Designing a minibinder for a ParD family antitoxin

The target is a type II toxin-antitoxin system ParD family antitoxin from Acetobacteraceae.

Target sequence: MATVTLTPEQERFAAEAVARGQFRDLDEVIRAGLDLLRQAEAERAAFIASLEAAQAESERDGFLDAGEVHLELNAMIEEMVRARR

Starting binder sequence: SEEQREAIRGAVEAALEAGVSSDEIREAAEEAKGTDPGEVLRRLRRSEPRARSPEEALLAFLVVLQRLS

Folding the sequences together gives this model.
Amino acid sequence: MATVTLTPEQERFAAEAVARGQFRDLDEVIRAGLDLLRQAEAERAAFIASLEAAQAESERDGFLDAGEVHLELNAMIEEMVRARR
Amino acid sequence: SEEQREAIRGAVEAALEAGVSSDEIREAAEEAKGTDPGEVLRRLRRSEPRARSPEEALLAFLVVLQRLS
């Protein structure tokens, strides 16, 4: 069985959330926080994987020319800004 | 490739929807030209998990998709 020690600030936050009825008890607060952390880890991992895949694709099939990307980026911005007025 | 361009287009759109100014988007694109792809990936692997801003996403994609000629 694992135990944890919360800081005074963490204890106050959790106690207030339970008192408001947002959570049933401290256990639910901790579980919700761990679920959020797990979600953030998964999102970061997915983002890193997408970057690695994009880099691998560029290494296999060729990188975009930075000058051409710059021109296209400016055109994209103007088009999207105009379309959203 | 078209897939690469679409990734950039999507990142620009997300940044504009989140309220990032066009000037900020252009500044991120300029920063990407001088950024090492390996360093970006290394920083991401070391960082604490957090919500990623659309601006950071755009920078990262540009870094891995383009090269200076």

All structures and outcomes here come from computation, and none has been measured in an experiment.

What happens when the starting binder takes L16P, E17R and V64F? The variant is less likely to bind, by the model. L16 and V64 originally hydrogen-bond through backbone to the target's R84 and S58, respectively, but the variant cannot be placed reliably. Proline may disturb the first helix, or phenylalanine may crowd the interface.

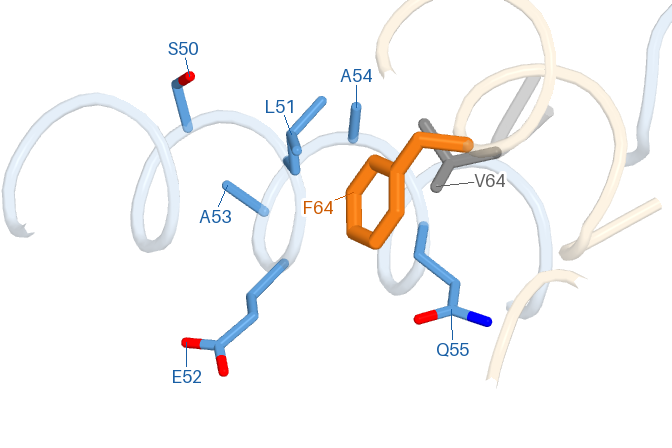
V64F overlaid on the earlier pose near target L51, A54 and Q55, with the old side chain gray, the new one orange and target residues blue. In every panel, a dashed line is a polar contact in that particular model; the text follows the consensus of the predictions, so the two can differ.

How do L16E, S47R and P49L fare? They come out behind the starting design in the prediction. The swaps put a charge where L16 meets the target's M80 and replace a proline nestled against target L37, A40, E41 and R44. Either could be costly, though the new arrangement is uncertain.

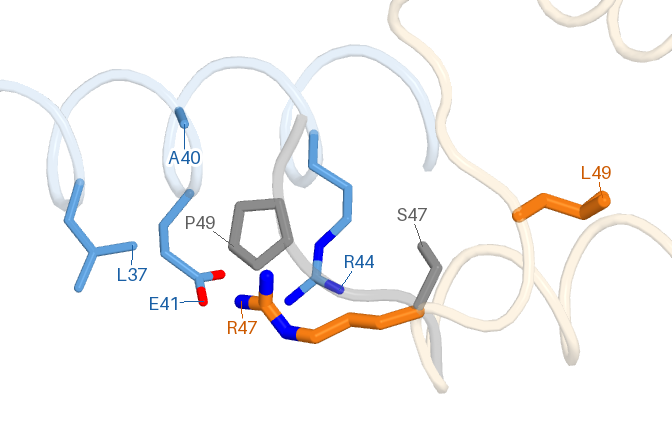
P49L and S47R overlaid on the earlier pose beside target L37, A40, E41 and R44.

What about E3I, E17K and E48S? Predicted affinity is about the same, so the start remains the running best. I3 removes a negative charge near the target's E57, but all three new residues only graze the target, and binder L16 loses its backbone hydrogen bond.

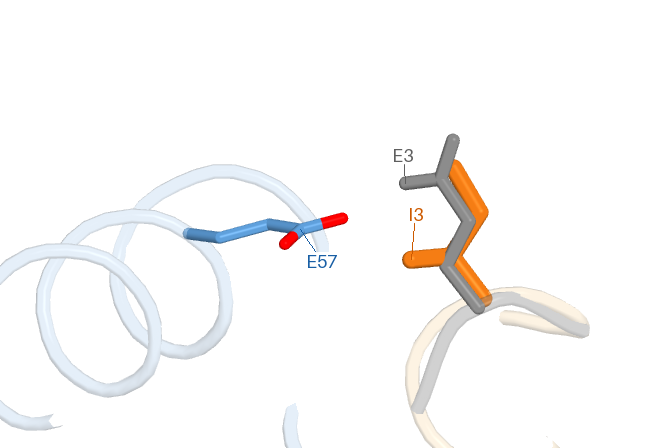
E3I beside target E57.

Do E13M, R52H and L65Y make a difference? The prediction is essentially level, and they are not kept. M13 adds the target's M76 to its contact with M80, while H52 and Y65 preserve the old interactions. Extra nonpolar contacts appear elsewhere, with no evident benefit.

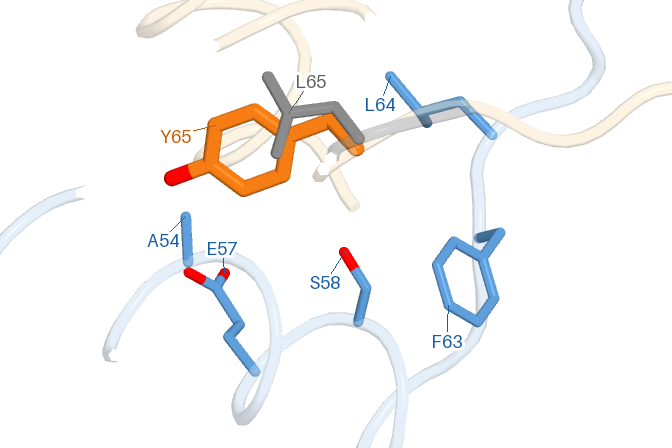
L65Y near target A54 and L64.

What does S69Y do at the binder's end? It is expected to reduce affinity. Serine only brushes the target's D65, and the tyrosine variant has no dependable placement, so the contacts do not explain the loss.

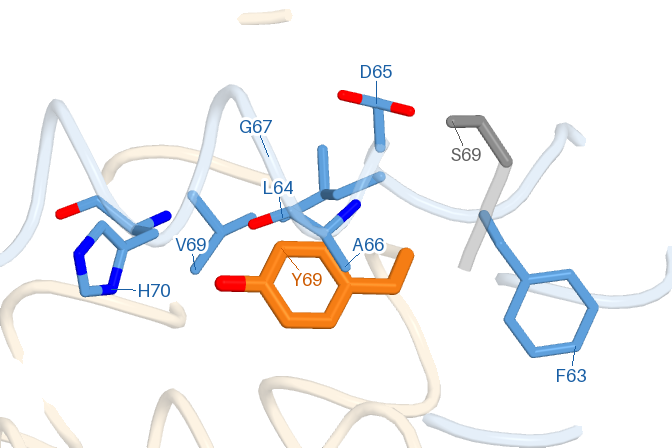
S69Y overlaid on the earlier pose near target D65.

How does the binder respond to A60M? It becomes a weaker binder in the prediction. Alanine sits against the target's F47 and L51, where methionine may be too long, although its position is unresolved.

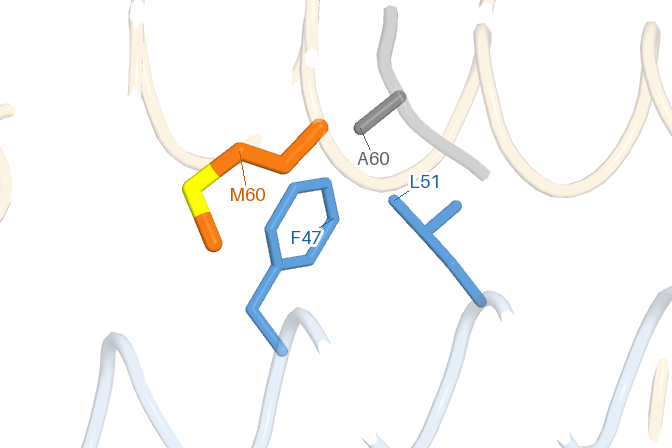
A60M beside target F47 and L51.

What comes of Q66V? By the model, binding is less likely. Glutamine lies against the target's L64, A66 and V69, nonpolar neighbors that would seem to suit valine. With the variant's geometry uncertain, the cause is unclear.

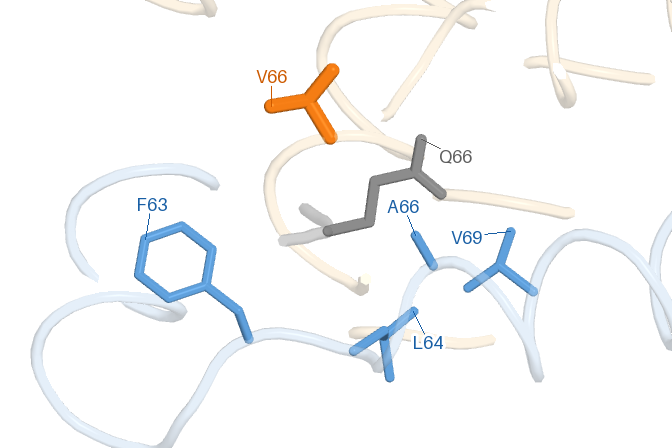
Q66V overlaid on the earlier pose near target L64, A66 and V69.

And L41Y? This variant falls behind the starting design in the prediction. Leucine rests on the target's L51 and E52, and the model settles on no clear arrangement with the larger tyrosine.

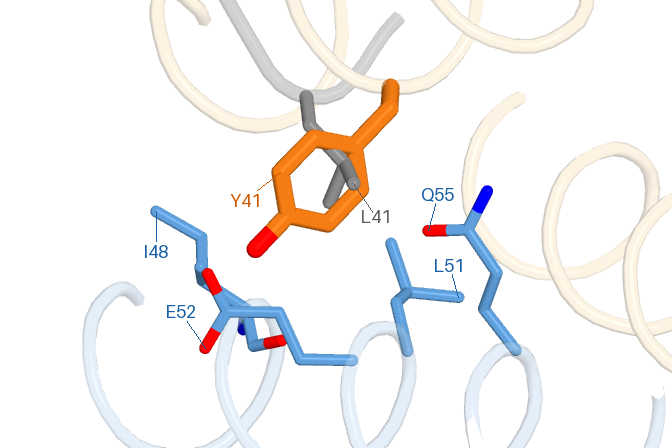
L41Y overlaid on the earlier pose near target L51 and E52.

What follows from E3R, R50L and E55R? They are expected to enhance affinity greatly, and the variant becomes the running best. R3 replaces a like-charge pairing with a salt bridge to the target's E57. L50 reaches target L37 and A40, where arginine had no lasting contact, while R55 stays off the interface. Charge matching and nonpolar burial plausibly both help, but no swap is isolated.

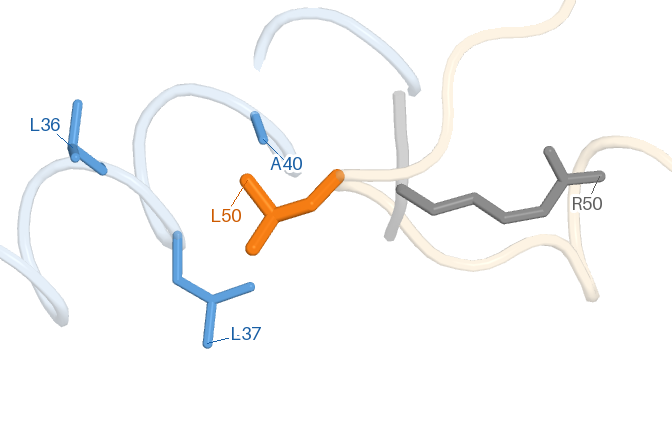
R50L near target L36, L37 and A40.

How does this running best take E17D, L41Y and Q66V? The variant comes out ahead in the prediction, and all three swaps carry forward. D17 keeps the salt bridge that E17 now makes with the target's R84, and V66 keeps glutamine's neighbors. Y41 retains leucine's contacts, reaches target I48, and hydrogen-bonds to target Q55 and the backbone of E52. L41Y and Q66V each lost alone on the starting design, so their effects seem to depend on the surrounding sequence.

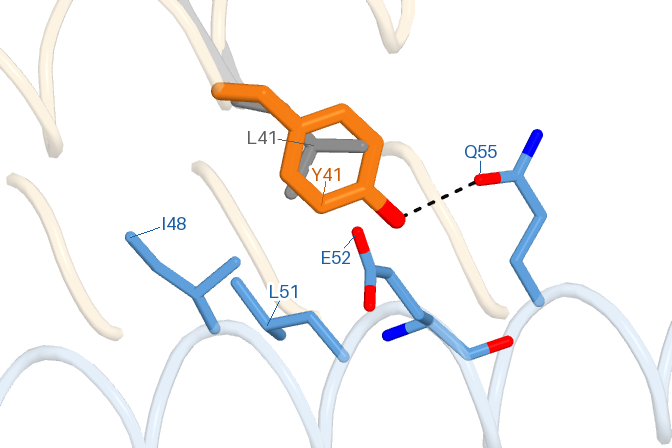
L41Y among target I48, L51, E52 and Q55.

What does L16P do by itself? The result is expected to be a much weaker binder. Leucine lies against the target's M80 and R84, and the proline variant cannot be positioned with confidence. Proline lacks the backbone NH that a helix uses, so it may distort the first helix as well as remove those contacts.

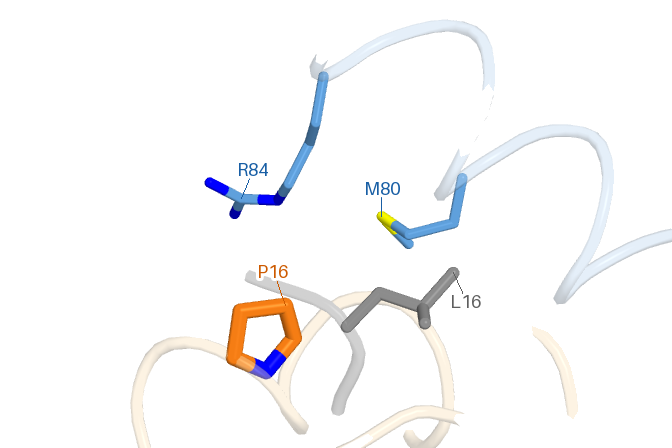
L16P beside target M80 and R84.

What about S22P? Modelled affinity hardly moves, and the swap is not kept. Serine skims the target's I77 and V81, whereas proline settles against I77. The site is near the start of the second helix, where proline is generally easier to accommodate.

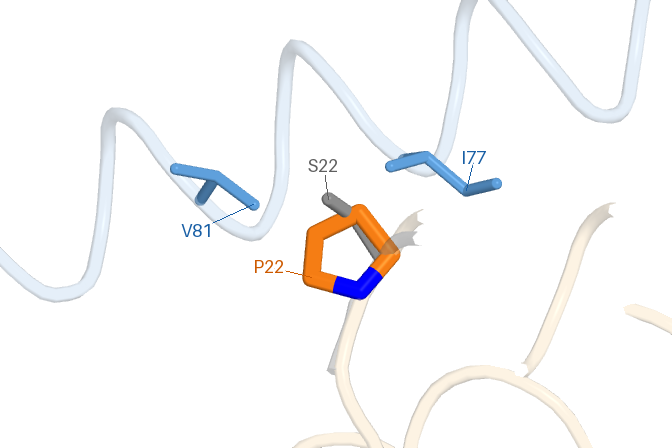
S22P near target I77 and V81.

How does F61I fare? This variant is more likely to bind, by the model, and becomes the running best. Phenylalanine meets the target's F47 and L51, while isoleucine meets only F47, and binder R52 gains a salt bridge to target E43. The smaller side chain may let the chains fit together more comfortably.

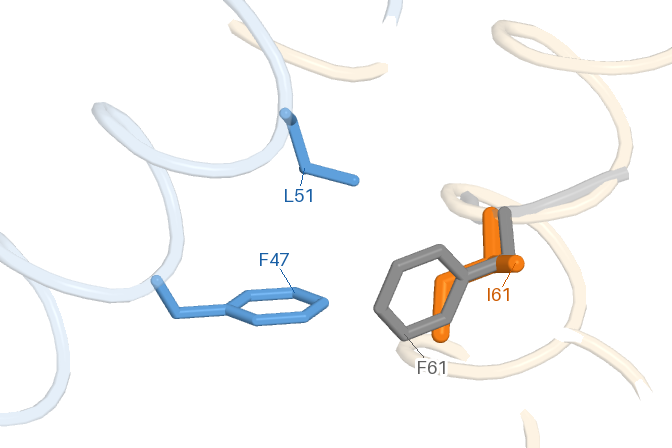
F61I beside target F47 and L51.

What is the effect of R9F, D17W and L44V? They are expected to reduce affinity. The aromatic swaps give up salt bridges to the target's E79 and R84, with F9 lying on target E72 and M76 and W17 scarcely reaching R84. V44 keeps target F47 and I48 and adds R44. The lost charge pairs are a plausible cause, though they are not tested separately.

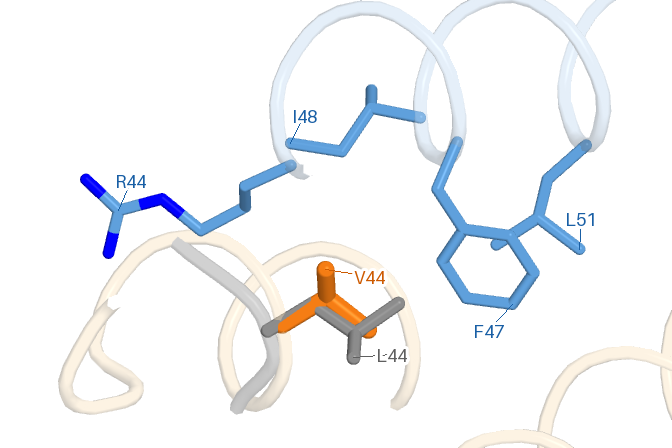
L44V near target R44, F47 and I48.

Where do R46S, A51P and I61F lead? The variant trails the running best in the prediction. Neither S46 nor P51 holds a contact with the target. Restoring F61 regains target L51, but binder R52 loses its bridge to target E43, mirroring F61I. Binder R45 and L50 also lose contacts, so the other swaps may share the cost.

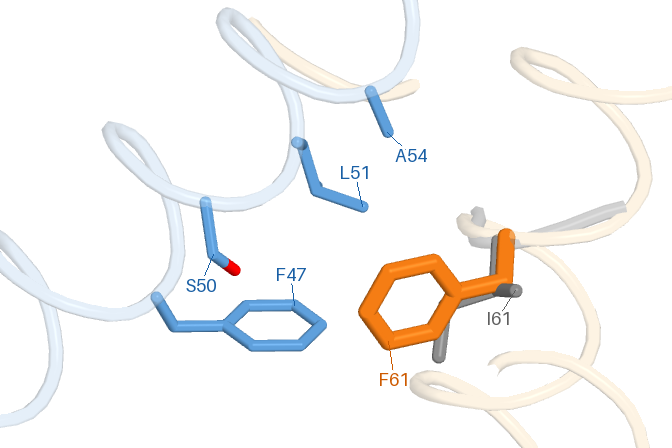
I61F near target F47 and L51.

What happens with Q4L, R45V and V64L? Binding becomes far less likely, by the model, and no reliable complex emerges. Q4 hydrogen-bonds to the target's S58 and G62 backbone, and R45 pairs with target E52, roles that nonpolar side chains cannot fill. L64 also adds bulk where the binder's valine meets target Q55. Any of these could contribute.

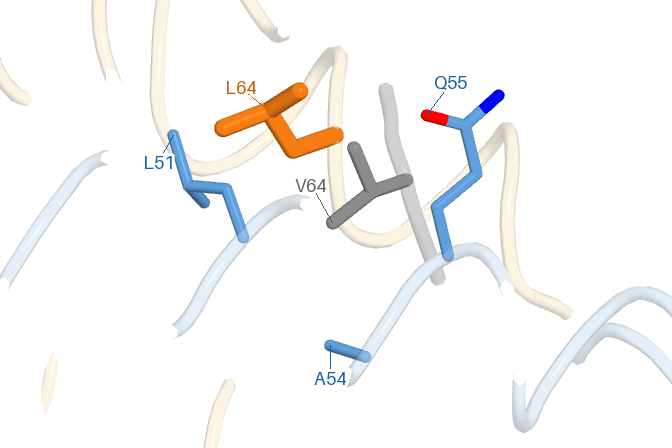
V64L overlaid on the earlier pose near target L51, A54 and Q55.

How do D17V, A29L and R52M compare? They give a predicted weaker binder than the running best. L29 engages the target's H70 and L73, where alanine only grazed L73, and M52 meets target F47. However, the salt bridges to target R84 and E43 disappear, which may outweigh the added contact.

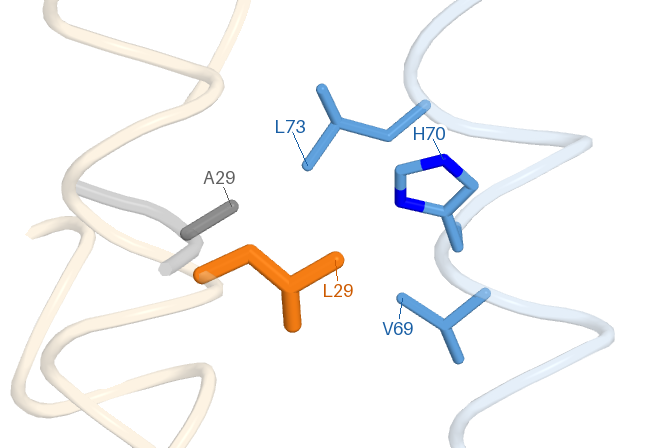
A29L near target H70 and L73.

The best design overall carries E3R, E17D, L41Y, R50L, E55R, F61I and Q66V, and is expected to be a far stronger binder than the start.

Final binder sequence: SERQREAIRGAVEAALDAGVSSDEIREAAEEAKGTDPGEVYRRLRRSEPLARSPREALLAILVVLVRLS

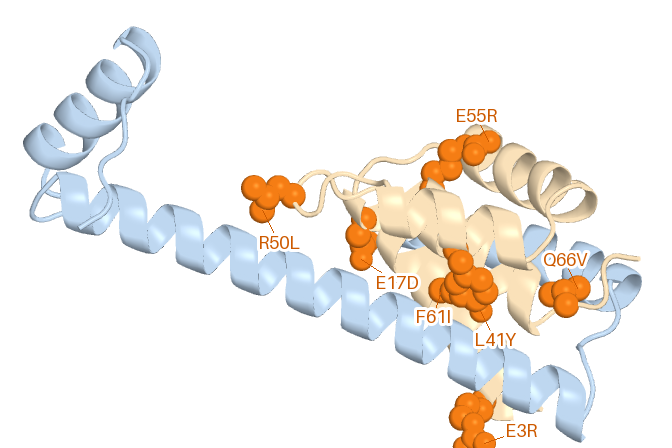
The final complex, with the target pale blue, the binder pale orange and side chains that differ from the start as orange spheres.

The predictions favor a binder that matches this target's charges. Arginines at binder positions 3, 5, 9, 45 and 52 pair with target glutamates, and an acidic residue at 17 pairs with the target's R84. Binder Q4 and Y41 supply hydrogen bonds, while the backbone at 65 and 67 pairs with that of target L64. Much of this evidence comes from combined swaps or the modelled structure alone, so individual contributions remain uncertain.

The favored nonpolar contacts place binder L16 against target M80, P49 and L50 against the patch around target L37 and A40, and L44, A57, A60 and I61 around target F47. Modest size suits that last group, with alanine preferred to methionine at 60 and isoleucine to phenylalanine at 61. Y41 and V66 are favored only in combination with other swaps. The predictions argue against proline at 16, tyrosine at 69, and trading salt bridges or hydrogen bonds for more hydrophobic contact.